Engineer: How does an antibody grip a stretch of strand and loop that is mostly nonpolar and rich in proline, with an aspartate in the middle? That is the site on this PhnB-like domain-containing protein.

The target sequence is: MPDLNPYLSFRTDARPALEFYQSVLGGELGISVFGDFPDMVQDPSQQDLVMHGQLNTPDGLVLMASDTPDGMTYEKPQGISVSLSGNTQEVTQQVWDKLSEGATLTMPLDVPPWGGTFGMLVDRFGIAWRLHGDPE

The starting Fv is: VH: QVQLVQSGAEVKKPGESLKISCKGSGYTFSDSGIGWVRQKPGKGLEWVGIIILKVDHIRYSPSFQGLVTFSADKSSSTAYLQWSSLQASDTAIYYCARANIGYFPYGLDVWGQGTTVTVSS VL: QSVLTQPPSASGTPGQRVTISCSGGSSNIEKVAVNWYQQLPATAPKLLIYNNDQRPSGVSDRFSGSKSGTSASLAISGLQSVDEADYFCAAYDVKTKGLLFGGGTKLTVL

Analyst: It has to cover the greasy side chains without leaving polar groups buried and unpaired. All the structures and binding outcomes here are predicted, and none is measured. Numbering runs sequentially along each chain, and the parent is the best design so far.

Engineer: What happens with VH G102F, VH Y103F and VL K31F together?

Analyst: That variant ranks far worse, with no reliable docking. In the parent, VH Gly102 and Tyr103 graze target Met107, while VL Lys31 rests on target Leu105 and hydrogen-bonds to the backbone there and at Ser100. Phenylalanine has no side-chain donor and may crowd the glycine's spot, but the causes can't be separated.

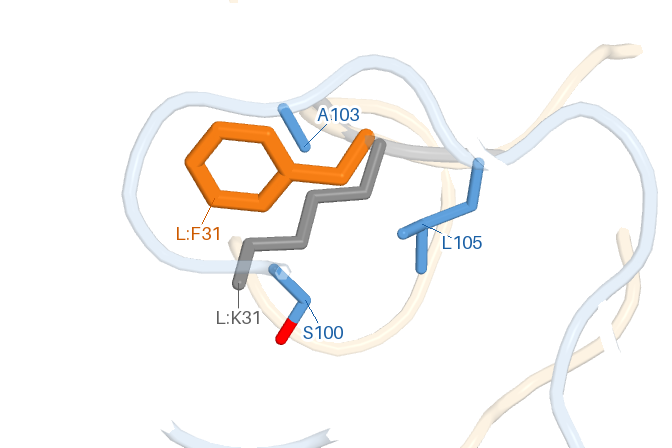
VL K31F beside target Ser100, Ala103 and Leu105, with the old side chain gray, the new one orange and the target blue. These views use one predicted model apiece and draw its polar contacts as dashes; the discussion ignores those that don't recur across predictions.

Engineer: And VH P105L with VL V32T?

Analyst: It is a far poorer predicted binder, and its placement is uncertain. VH Pro105 and VL Val32 both lie against target Pro108 in the parent, with the valine also meeting Leu105. Leucine might loosen CDR-H3, or threonine might put a hydroxyl on a greasy patch.

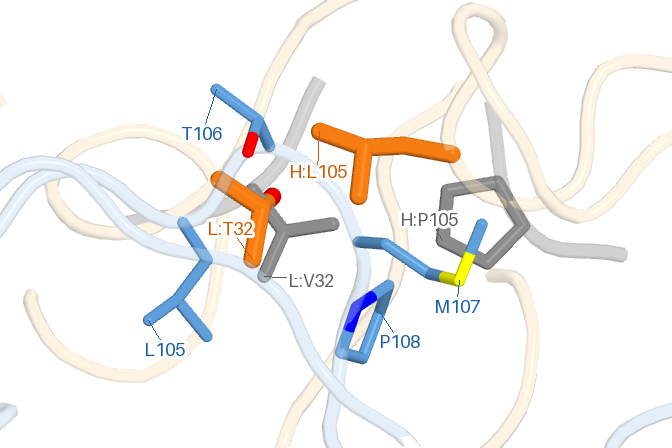
VH P105L and VL V32T near target Leu105, Met107 and Pro108.

Engineer: How about I52Y, Y103K and Y106D, all in VH?

Analyst: These rank far worse and leave no trustworthy complex. The parent's VH Ile52 covers target Val111 and Pro113, and VH Tyr106 hydrogen-bonds to target Asp110. An aspartate there could repel Asp110, though that mutation isn't isolated.

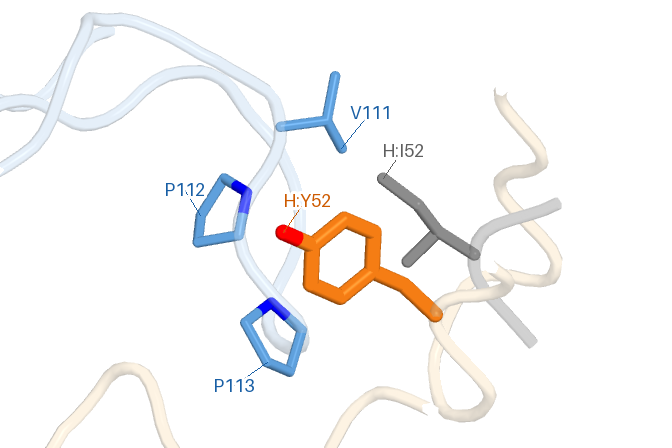
VH I52Y next to target Val111, Pro112 and Pro113.

Engineer: What does VH G33A do alone?

Analyst: The ranking is essentially unchanged. Neither residue keeps in touch with the target, so the extra methyl seems to fit without contributing. The parent stays.

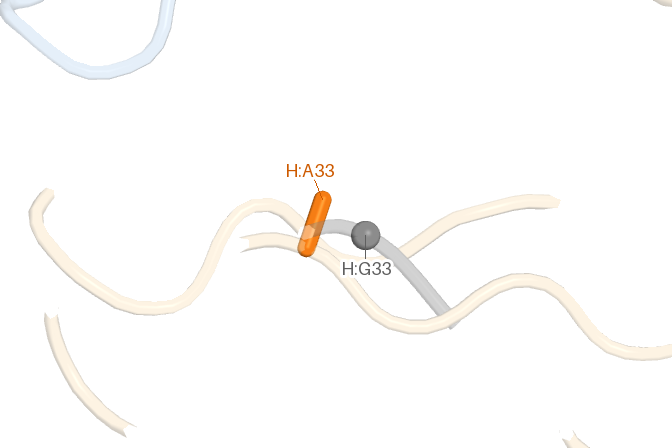
VH G33A, with no target residue near enough to draw.

Engineer: Take VH H57D with VH G102W.

Analyst: The pair ranks far worse, with no credible binding mode. Aspartate replaces a histidine ring that lies on target Val111, and tryptophan adds great bulk near target Met107. Both variants with an aromatic at VH 102 fare badly, which hints at tight space, but each carries other mutations.

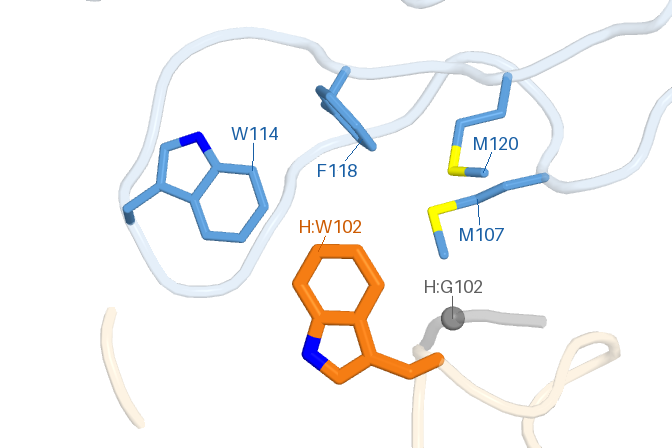
VH G102W near target Met107, Trp114, Phe118 and Met120.

Engineer: What about VH I52Y together with VH P105R?

Analyst: This is a better predicted binder and becomes the parent. VH Tyr52 keeps target Val111 and Pro113 and adds Pro112. Where the proline meets only target Pro108, VH Arg105 lies along Met107, Pro108 and Asp110 and hydrogen-bonds to the backbone of Pro108, Asp110, Val111 and Phe118. Nearby, VH Ile101 gains target Met107, while VH Tyr106 loses its bond to Asp110.

Arginine plausibly suits this spot because its long stem covers nonpolar surface and its tip donates to backbone carbonyls, which leucine cannot do. Still, the two mutations share the credit.

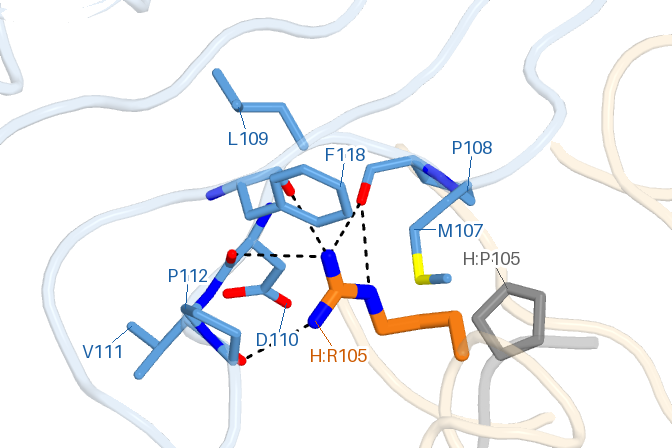
VH P105R among target Met107, Pro108, Asp110, Val111 and Phe118.

Engineer: On that parent, how do VH I101Q and VL K31N fare?

Analyst: They rank about level with it and aren't kept. VH Gln101 retains target Met107 and Pro113 and adds Trp114. VL Asn31 preserves the lysine's contact with target Leu105, including a hydrogen bond between backbones that needs no particular side chain.

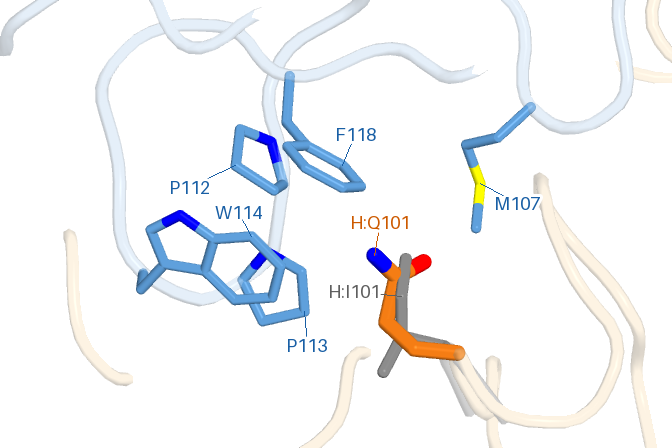
VH I101Q beside target Met107, Pro113 and Trp114.

Engineer: And VH K54R, VH R105E and VL Y92D?

Analyst: The result is a far poorer predicted binder that can't be placed reliably. VH Lys54 only brushes target Pro113, but VH Arg105 supplies the backbone bonds, and VL Tyr92 covers target Pro108 and hydrogen-bonds to Asp110. Swapping those donors for acids beside Asp110 is the likely trouble.

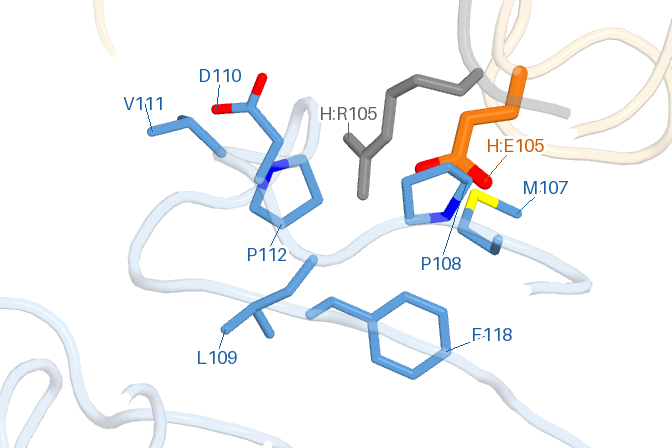
VH R105E, laid onto the parent's pose, near target Pro108, Asp110, Val111 and Phe118.

Engineer: What comes of VH G33Q?

Analyst: It ranks worse. Unlike glycine, glutamine reaches target Pro113, and VH Tyr106 regains its bond to Asp110, but VH Tyr52 loses target Pro112 and Pro113. The longer side chain apparently displaces a more useful contact, whereas alanine, in the starting design, is small enough to be harmless.

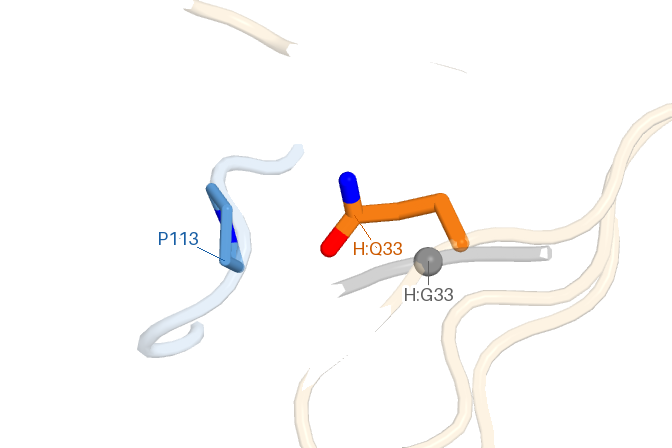
VH G33Q next to target Pro113.

Engineer: And VH I101D by itself?

Analyst: That makes a better predicted binder, and the new parent. VH Asp101 keeps target Met107 but gives up Pro113, and VH Tyr106 bonds to target Asp110 again. Meanwhile VH Arg105 loses its bond to target Val111, and VL Val32 eases off Pro108. These contacts don't explain the gain. Since glutamine brings no evident benefit, the charge or shorter reach may help, perhaps by steadying CDR-H3.

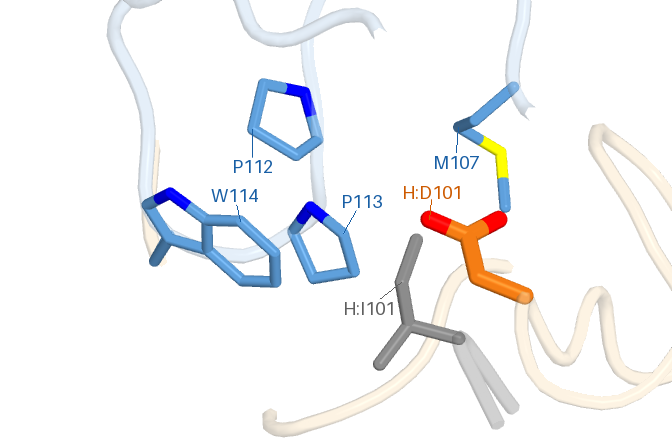
VH I101D near target Met107, Pro113 and Trp114.

Engineer: What is the effect of VH F104S?

Analyst: It ranks much the same, so phenylalanine stays. The ring lies on target Thr106 and Pro108, whereas serine only skims Met107. However, VH Arg105 recovers its bond to Val111 and VL Val32 returns to Pro108, which may offset the loss.

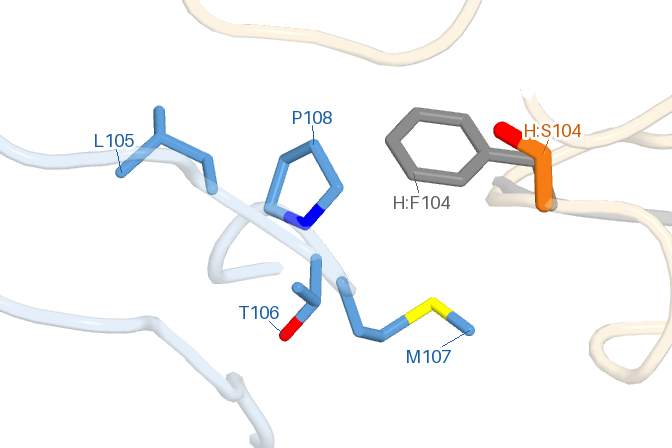
VH F104S beside target Thr106, Met107 and Pro108.

Engineer: How about VH H57Y with VL K31R and VL V94L?

Analyst: The trio ranks better, and all three are carried forward. VH Tyr57 covers target Val111, as histidine does. VL Arg31 stays against target Leu105, trading the backbone bond there for one to the backbone of Ser100. VL Leu94 settles onto Leu105, which valine hardly reaches. VL Val32 loosens from that leucine, and VH Tyr106 again lets go of Asp110. Fuller nonpolar cover may be the benefit, though no single mutation can claim it.

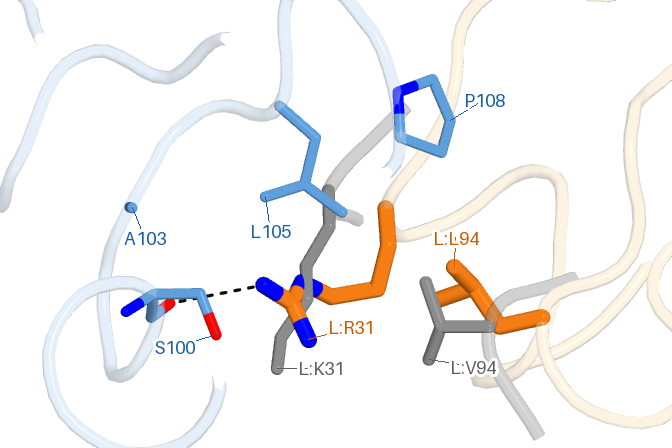
VL K31R and V94L around target Ser100, Ala103, Leu105 and Pro108.

Engineer: What does VL Y92Q do?

Analyst: It gives a far poorer predicted binder. Glutamine still meets target Pro108 and hydrogen-bonds to Asp110, but lacks the ring's broader contact with that aspartate. VH Phe104 also loses Pro108, and VH Arg105 its bond to the Asp110 backbone. The ring seems to brace its neighbours, so keeping its hydrogen bond isn't enough.

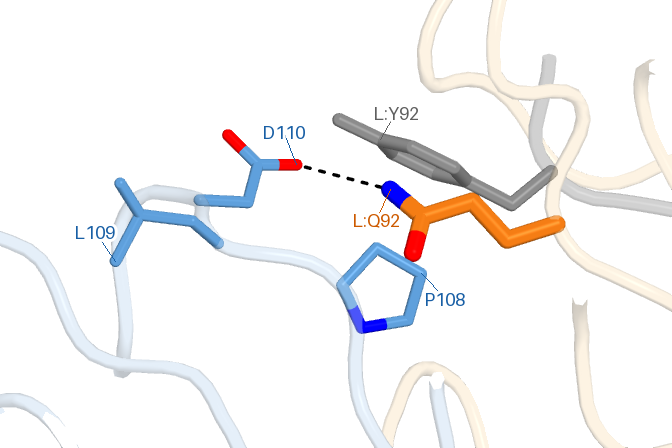
VL Y92Q beside target Pro108, Leu109 and Asp110.

Engineer: And VH R59K, VH D101N and VL V32I?

Analyst: This variant ranks far worse, and the parent stands. VH Lys59 doesn't hold the arginine's salt bridge to target Asp110, VH Asn101 leaves Met107, and VH Phe104 loses Thr106. VL Ile32 sits more firmly on target Leu105 and Pro108, and VL Arg31 gains a bond to the Ala103 backbone, without making up the difference. The lost salt bridge is a natural suspect, but it isn't isolated.

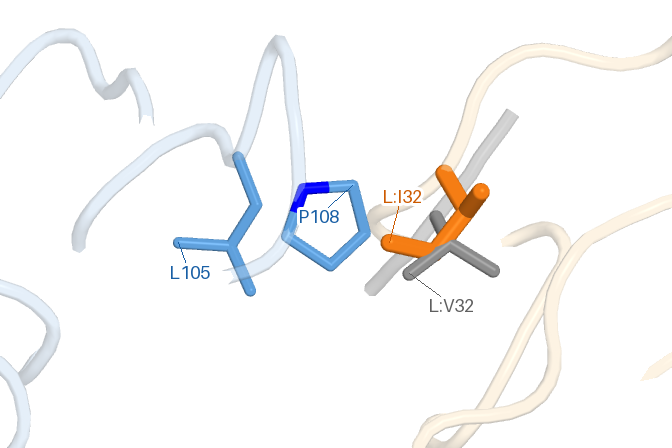
VL V32I against target Leu105 and Pro108.

Engineer: Which design is best overall?

Analyst: The one carrying VH I52Y, H57Y, I101D and P105R with VL K31R and V94L. It ranks far better than the start, and its interface is predicted with confidence.

Its sequence is: VH: QVQLVQSGAEVKKPGESLKISCKGSGYTFSDSGIGWVRQKPGKGLEWVGIIYLKVDYIRYSPSFQGLVTFSADKSSSTAYLQWSSLQASDTAIYYCARANDGYFRYGLDVWGQGTTVTVSS VL: QSVLTQPPSASGTPGQRVTISCSGGSSNIERVAVNWYQQLPATAPKLLIYNNDQRPSGVSDRFSGSKSGTSASLAISGLQSVDEADYFCAAYDLKTKGLLFGGGTKLTVL

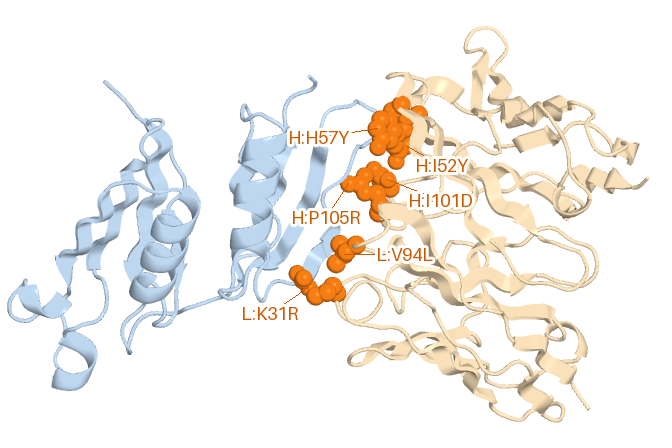
The final complex, with the target pale blue, the binder pale orange and the side chains that differ from the start as orange spheres.

Engineer: So what does this target want from a binder?

Analyst: The predictions favor hydrogen-bond donors around target Asp110: VH Arg59 for the salt bridge, VH Arg105 for the nearby backbone, and VL Tyr92, whose ring has the clearest individual support. Around that centre they favor aromatic or aliphatic cover, with VH Tyr52, Val55 and Tyr57 over the target loop from Val111 to Gly115, and VL Leu94 on target Leu105. VL Arg31 reaches the target Ser100 backbone, and VH 101 does best as aspartate. VH Phe104 adds cover but appears replaceable.

They disfavor a long side chain at VH 33 and losing the ring at VL 92. On the weaker evidence of combined mutations, avoid acids facing target Asp110, aromatics at VH 102 and lysine at VH 59.